User: What is the target?

Reply: It is a BON domain-containing protein from Pirellulaceae, possibly a single domain of the full protein.

User: The binder is a 92-residue minibinder. Which site does it cover, given these sequences?

Target: MNRNLQSIEFRVKSSLTRVGCVDLIVTDFGDGDVEIAGHVDSYNDRVLAITVTRALPGVRRITDSMRH

Starting binder: QLPKDFEEFLKKHKGRIKSPLYFKKSSLYLVIDDDDAMLVAFDSNGKEIFEFKKSSKPPKEVIKELEKYLKTLSGELRSIISAIIESYKEVQ

Here is the predicted structure of the unmutated complex.
Amino acid sequence: MNRNLQSIEFRVKSSLTRVGCVDLIVTDFGDGDVEIAGHVDSYNDRVLAITVTRALPGVRRITDSMRH
Amino acid sequence: QLPKDFEEFLKKHKGRIKSPLYFKKSSLYLVIDDDDAMLVAFDSNGKEIFEFKKSSKPPKEVIKELEKYLKTLSGELRSIISAIIESYKEVQ
């Protein structure tokens, strides 16, 4: 059984959903270089999304493409 | 308005902190030290109440450490810690 069915993209999206950062698009470019895109309702939500994602295992670099 | 202990923390870590975050509902200040991938949370009095630095520790050990915080923390910070724990469970 393949234990890595939960990719960085899915894990980041799941964690963001858990903290209320929904409707964001997460892309892993490989080796933990992650992009977060989509719309946020506030600057606080934008920073929250980055902060949570930075803390997750396997995430090495974040490109912020979110729009308000 | 920032507590004095929080302002001193920001000065001490000058250039390593991106966009500190204030959680209005929990009266929390949350920062990340980008160079060390370290997350630190402060209460409204400026007291550090949570600290997490990513490391090469096995996920099971990281989860165990983080779960201790769930016993004493609530609100937005608890949700953030839970999200980190969930992500570590998915890499086991």

Reply: It covers a mostly helical face of the target, where nonpolar Val47, Leu48, Val52, Ala55, Leu56 and Pro57 are flanked by Arg11, Arg18 and Arg54. All structures and effects here are computed by prediction, not measured.

User: The starting binder is our working design. Its loop residue Asp34 forms a salt bridge with target Arg54. What does Asp34Glu do?

Reply: It is predicted to be neutral. Glutamate keeps the bridge and also rests against Arg54, whose flexible side chain probably accommodates either acid. Asp34 stays.

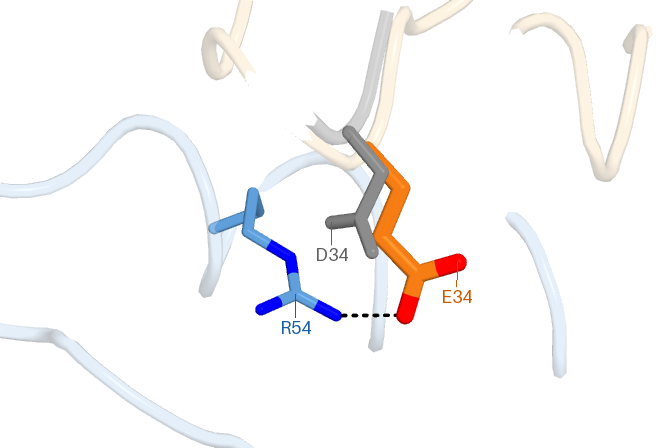
Asp34Glu beside target Arg54, with the old side chain gray, the new one orange and target residues blue. The close-ups each come from a single predicted structure, whose polar contacts are dashed; the description keeps to bonds found in a majority of the models.

User: Binder Ser19, in a loop, touches target Val47. What about Ser19Leu?

Reply: Predicted affinity is about the same. Leucine meets target Ile50 instead, apparently trading one contact for another, and is not kept.

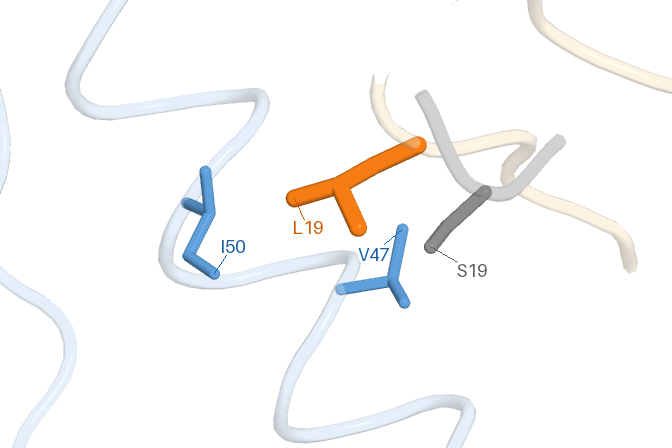
Ser19Leu with target Val47 and Ile50.

User: Leu39, on the binder's second strand, lies against target Ala55. And Leu39Ala?

Reply: That is predicted to diminish binding greatly, so Leu39 stays. Alanine makes no stable target contact, and binder Ser19 loses Val47. A methyl group is probably too short to fill the nonpolar space beside Ala55.

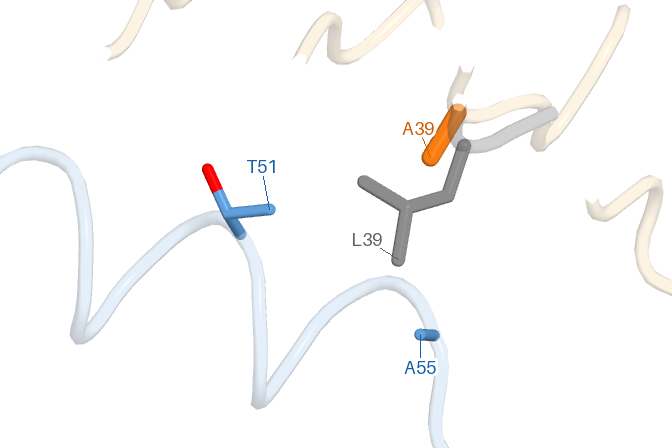
Leu39Ala with target Thr51 and Ala55.

User: Tyr88, on the binder's third helix, rests on target Pro57. What happens with Tyr88Leu?

Reply: Predicted affinity is far lower, and Tyr88 remains. The variant cannot be placed reliably on the target, so its contacts are unknown. Aromatic rings stack well against proline, and leucine may be a poor replacement for that flat surface.

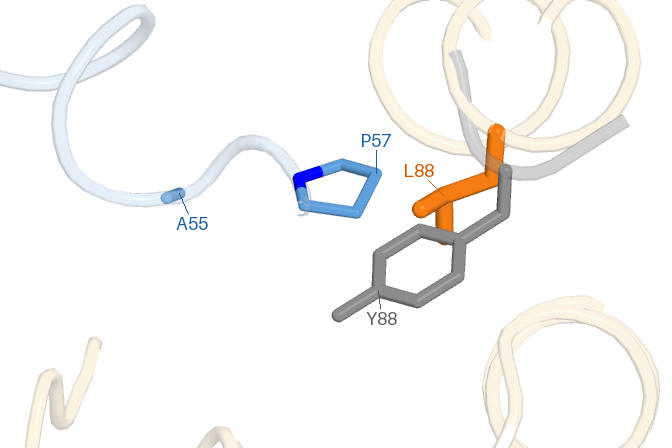
Tyr88Leu, laid onto the earlier design's pose, with target Ala55 and Pro57.

User: The next trial is Asp34Glu+Ala37Gly. Binder Asp34 pairs with target Arg54, while Ala37, on the second strand, has no stable target contact.

Reply: The pair is predicted to be neutral and is not adopted. Both new residues only graze Arg54, suggesting that the salt bridge is dispensable and that the Ala37 methyl adds little in this design.

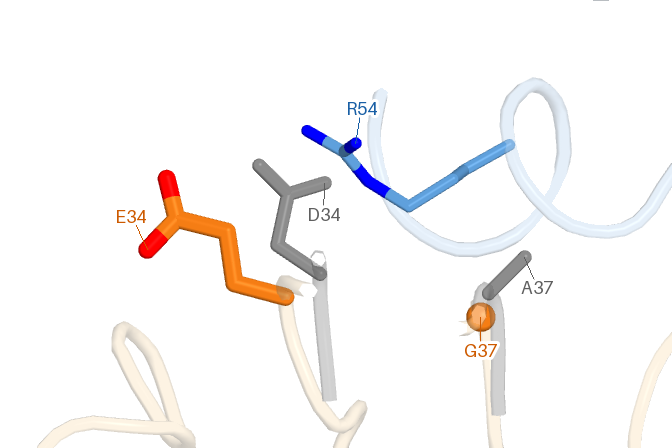
Asp34Glu+Ala37Gly with target Arg54.

User: Binder Phe52, on the third strand, touches target Ala55. How does Phe52Met fare?

Reply: Predicted affinity hardly moves, so Phe52 stays. Methionine has no lasting target contact, while binder Ser19 gains a hydrogen bond to target Tyr43. The ring's contact may be minor, or the new bond may compensate.

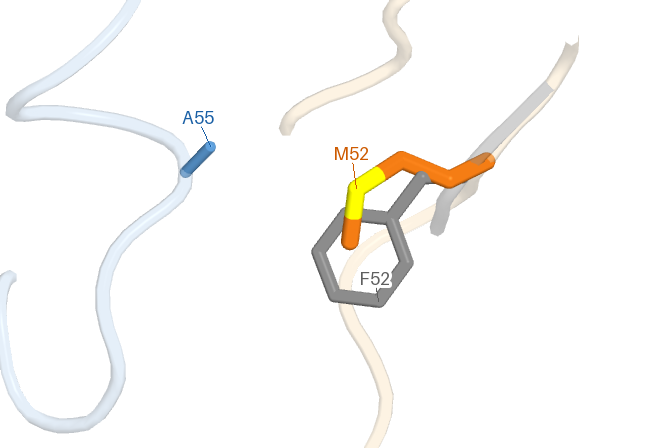
Phe52Met with target Ala55.

User: In the binder's third helix, Ile84 touches target Ala55 and Leu56, and Tyr88 touches Pro57. What about Ile84Glu+Tyr88Arg?

Reply: This is predicted to be strongly deleterious and is dropped. No dependable arrangement of the complex emerges. Putting charges against a nonpolar patch is probably costly, because they must shed water, but the two substitutions' effects cannot be separated.

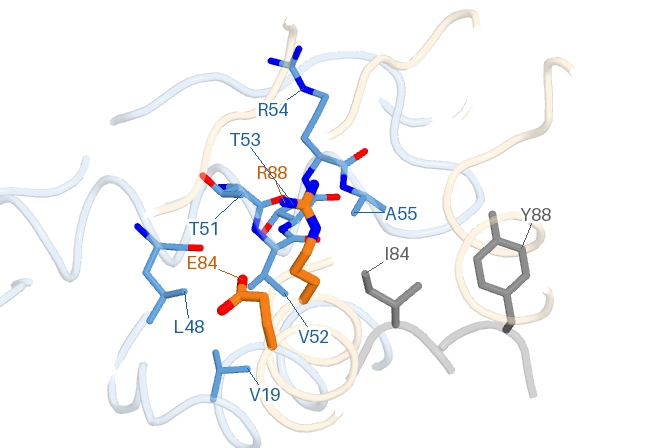
Ile84Glu+Tyr88Arg, laid onto the earlier design's pose, with target residues including Val52, Arg54 and Ala55.

User: Binder Tyr22, in a loop, has a backbone hydrogen bond with target Asn44. Ala83, in the third helix, has one with target Ser15 and touches Ser15 and Arg18. What does Tyr22Arg+Ala83Asn do?

Reply: It is predicted to boost binding and becomes the working design. Arg22 only brushes Asn44, while Asn83 hydrogen-bonds to Ser15 and Arg18 and reaches target Val19. Binder Leu30 and Asp35 now engage target Arg54, though binder Lys54 also comes near that like charge.

Binder Ile84 loses target Leu56, Glu86 its salt bridge to Arg18, and Ser87 its hydrogen bond to Arg11. The interface seems to have shifted, and this trial alone cannot credit either substitution.

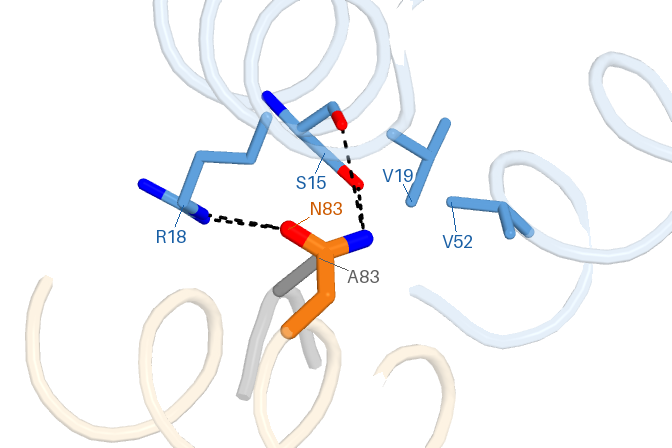
Ala83Asn with target Ser15, Arg18, Val19 and Val52.

User: Ser87, in the same binder helix, now hydrogen-bonds to target Arg18. And Ser87Asp?

Reply: The predicted effect is neutral, and Ser87 stays. Aspartate forms a salt bridge with target Arg11 and touches Leu56, perhaps just exchanging one polar partner for another.

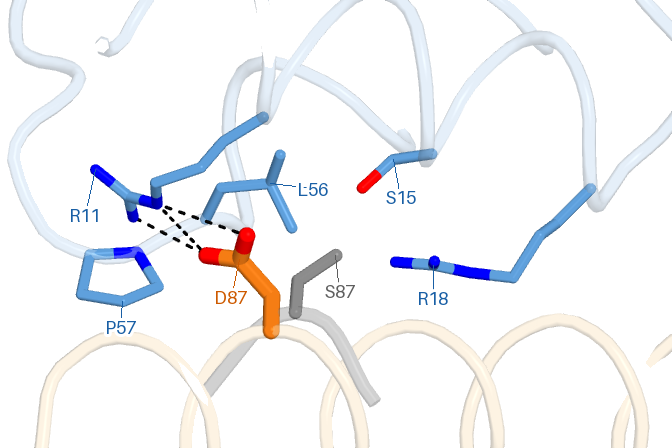
Ser87Asp with target Arg11, Arg18 and Leu56.

User: Binder Asn83 hydrogen-bonds to target Ser15 and Arg18 and touches Val19. What comes of Asn83Ala?

Reply: Predicted affinity is higher, making this the working design, with Arg22 retained. Alanine keeps a backbone hydrogen bond to Ser15 and touches Ser15 and Arg18. Binder Ser87 lets go of Arg18, but Glu86 recovers its salt bridge there and Ile84 regains target Leu56. The smaller side chain probably lets the helix settle better, outweighing asparagine's extra hydrogen bonds.

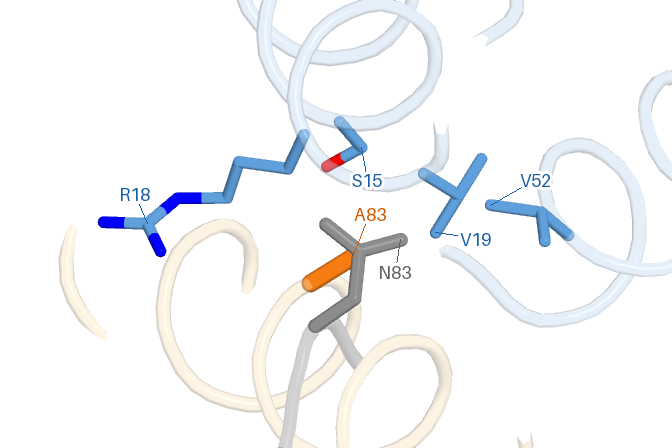
Asn83Ala with target Ser15, Arg18, Val19 and Val52.

User: Binder Leu21, in a loop, touches target Val47, Leu48 and Thr51. Binder Ser87 now hydrogen-bonds to target Arg11 and touches Leu56 and Pro57. What about Leu21Phe+Ser87Pro?

Reply: Together they are predicted to diminish binding sharply, and neither is kept. Phe21 touches only Asn44 and Leu48, and Pro87 keeps its neighbors without the hydrogen bond. Binder Tyr88 gains contacts with target Ala55 and Leu56, but Ile80 loses Val52, Glu86 its bridge to Arg18, and Glu90 loses Arg11. Proline may distort the helix, or phenylalanine may fit poorly; either could be responsible.

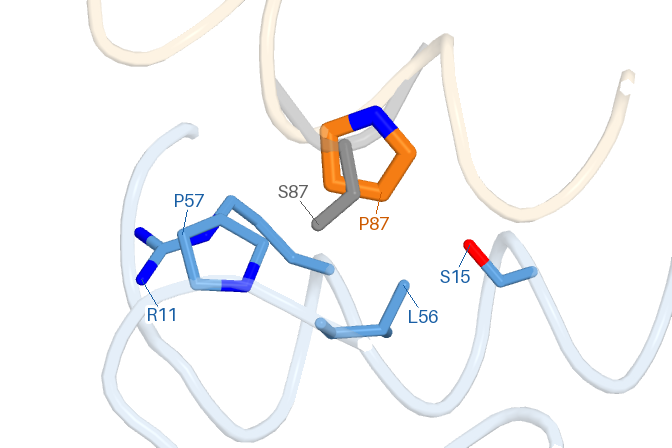
Ser87Pro with target Arg11, Ser15, Leu56 and Pro57.

User: Binder Asp34 now only skims target Arg54, and Tyr88 still rests on Pro57. What does Asp34Glu+Tyr88Trp do?

Reply: Predicted affinity is essentially unchanged, as is the working design. Glu34 also skims Arg54. Trp88 touches target Leu56 and Pro57 and hydrogen-bonds to the Ala55 backbone, and binder Asp36 gains a backbone hydrogen bond with Arg54. Binder Ile80 loses Val52 and Ser87 loses Pro57, so gains and losses may cancel.

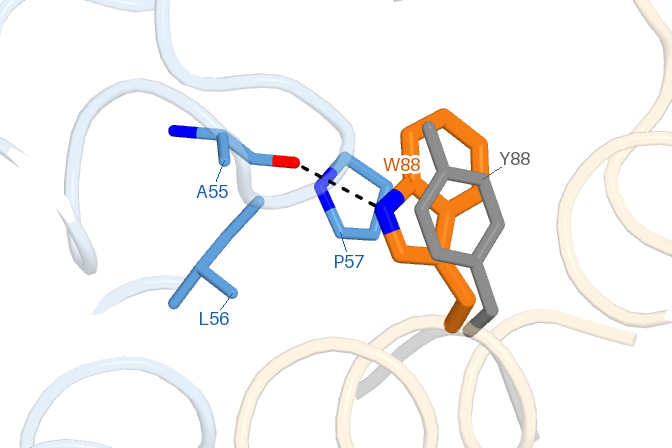
Tyr88Trp with target Ala55, Leu56 and Pro57.

User: And Asp34Glu alone, from that same glancing contact with target Arg54?

Reply: It is predicted to be neutral and is not taken up. The longer acid still hardly reaches Arg54, so this position appears peripheral.

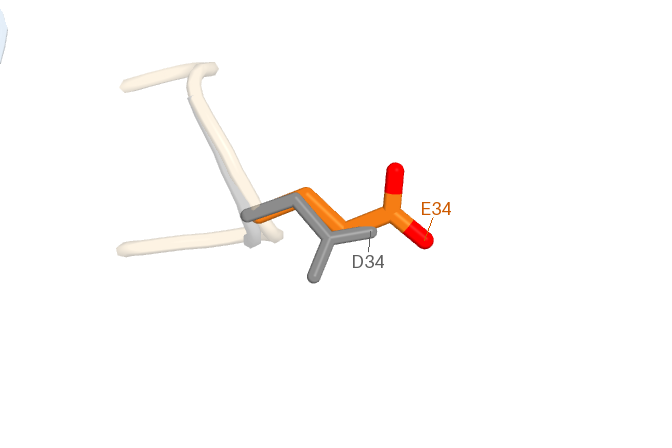
Asp34Glu, with no target residue close enough to be drawn.

User: Ile32, on the binder's first strand, lies against target Arg54. What about Ile32Leu?

Reply: No real change in binding is predicted, and Ile32 stays. Leucine holds the same contact, probably because either isomer can cover arginine's nonpolar stem.

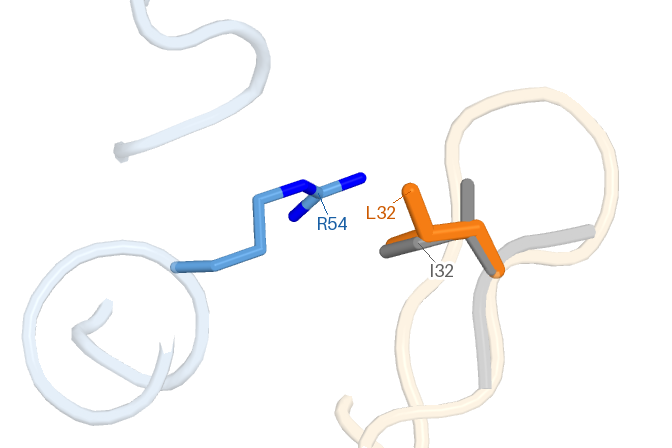
Ile32Leu with target Arg54.

User: Binder Ala37 now touches target Arg54 too. What does Ala37Gly do by itself?

Reply: Predicted affinity is much lower, so Ala37 remains. Glycine has no stable target contact. Although binder Leu21 gains target Asn44, Leu30 loses Arg54, and Asp35 loses both its backbone hydrogen bond with Arg54 and its salt bridge with target Arg60. The methyl seems to support this cluster, which was absent when glycine was tolerated earlier.

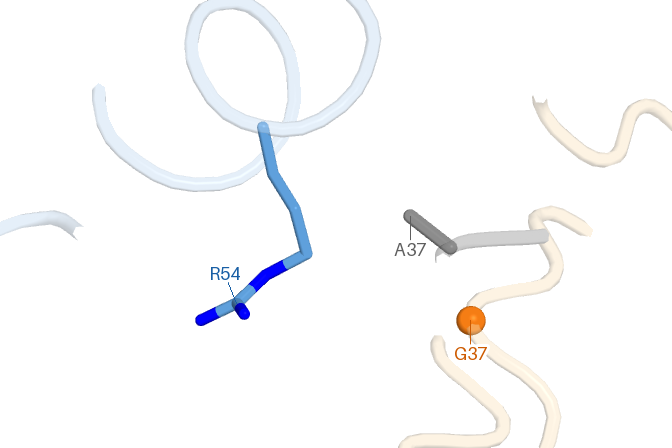
Ala37Gly with target Arg54.

User: How about Tyr88Trp alone, replacing the binder ring on target Pro57?

Reply: The prediction is neutral, and Tyr88 stays. Tryptophan again adds target Leu56 and the Ala55 backbone, with the same gain at binder Asp36 and losses at Ile80 and Ser87. Either aromatic ring seems to suit Pro57.

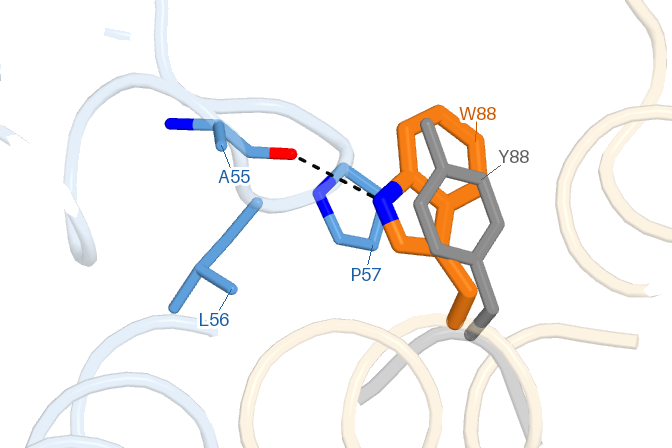
Tyr88Trp with target Ala55, Leu56 and Pro57.

User: Binder Ser55, in a loop, has no stable target contact, while Tyr88 sits on target Pro57. What about Ser55Glu+Tyr88Trp?

Reply: The pair is predicted to be highly deleterious and is discarded. Glu55 finds no steady partner, and Trp88 makes its earlier contacts. Binder Ile80 loses target Val52, Ala83 its hydrogen bond with Ser15, and Glu86 its bridge to Arg18. Since tryptophan alone is neutral, Ser55Glu is implicated, at least in this combination, though its contacts do not explain why.

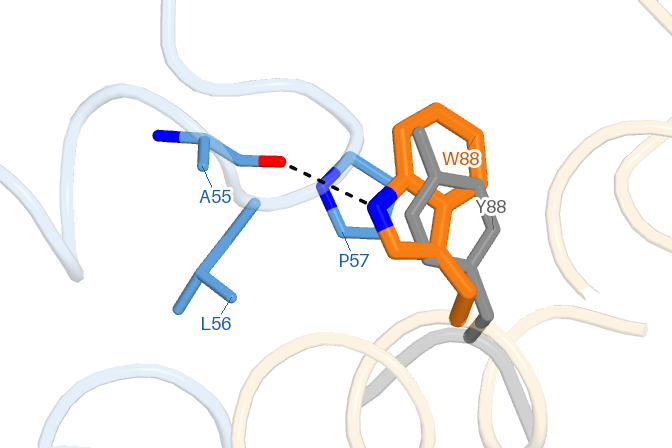
Tyr88Trp with target Ala55, Leu56 and Pro57.

User: Which design is best overall?

Reply: It is the working design left by Asn83Ala: QLPKDFEEFLKKHKGRIKSPLRFKKSSLYLVIDDDDAMLVAFDSNGKEIFEFKKSSKPPKEVIKELEKYLKTLSGELRSIISAIIESYKEVQ

Its predicted affinity is far higher than the starting binder's, and its modelled interface is confident. The only net substitution is Tyr22Arg, which therefore earns the credit. Arg22 has no steady target contact, so its effect is probably indirect, perhaps through the closer fit around target Arg54.

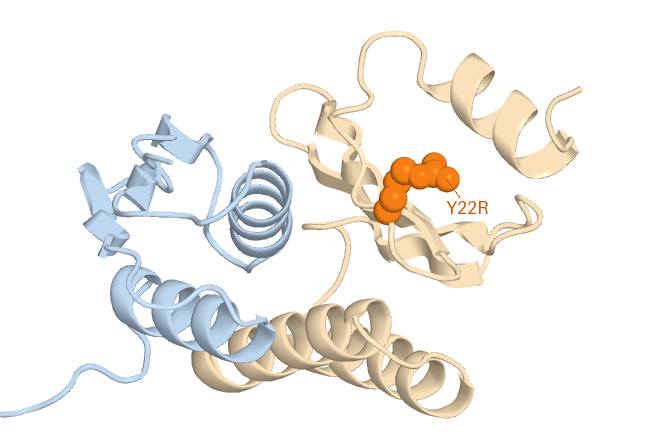
The final complex, with the target pale blue, the binder pale orange and the side chain that differs from the start as orange spheres.

User: What does this target want from a binder?

Reply: The predictions favor nonpolar cover for the target's nonpolar face: binder Leu39 against Ala55, an aromatic ring at 88 against Pro57, and Ile84 against Ala55 and Leu56. Binder Leu21 and Ile80 extend that cover toward target Leu48.

Around target Arg54, they favor binder Ala37 and either isoleucine or leucine at 32, alongside Leu30 and Asp35, which also pairs with target Arg60. Arginine is preferred to tyrosine at binder position 22, and alanine to asparagine at 83, where it appears to leave Glu86 free to pair with target Arg18.

They disfavor shrinking Leu39, putting leucine at 88, and glycine at 37 once that position meets Arg54. The combinations to avoid are charges at 84 and 88, Phe21 with Pro87, and Glu55 with Trp88. Extra hydrogen bonds or salt bridges do not by themselves raise predicted affinity, especially when neighboring contacts are lost.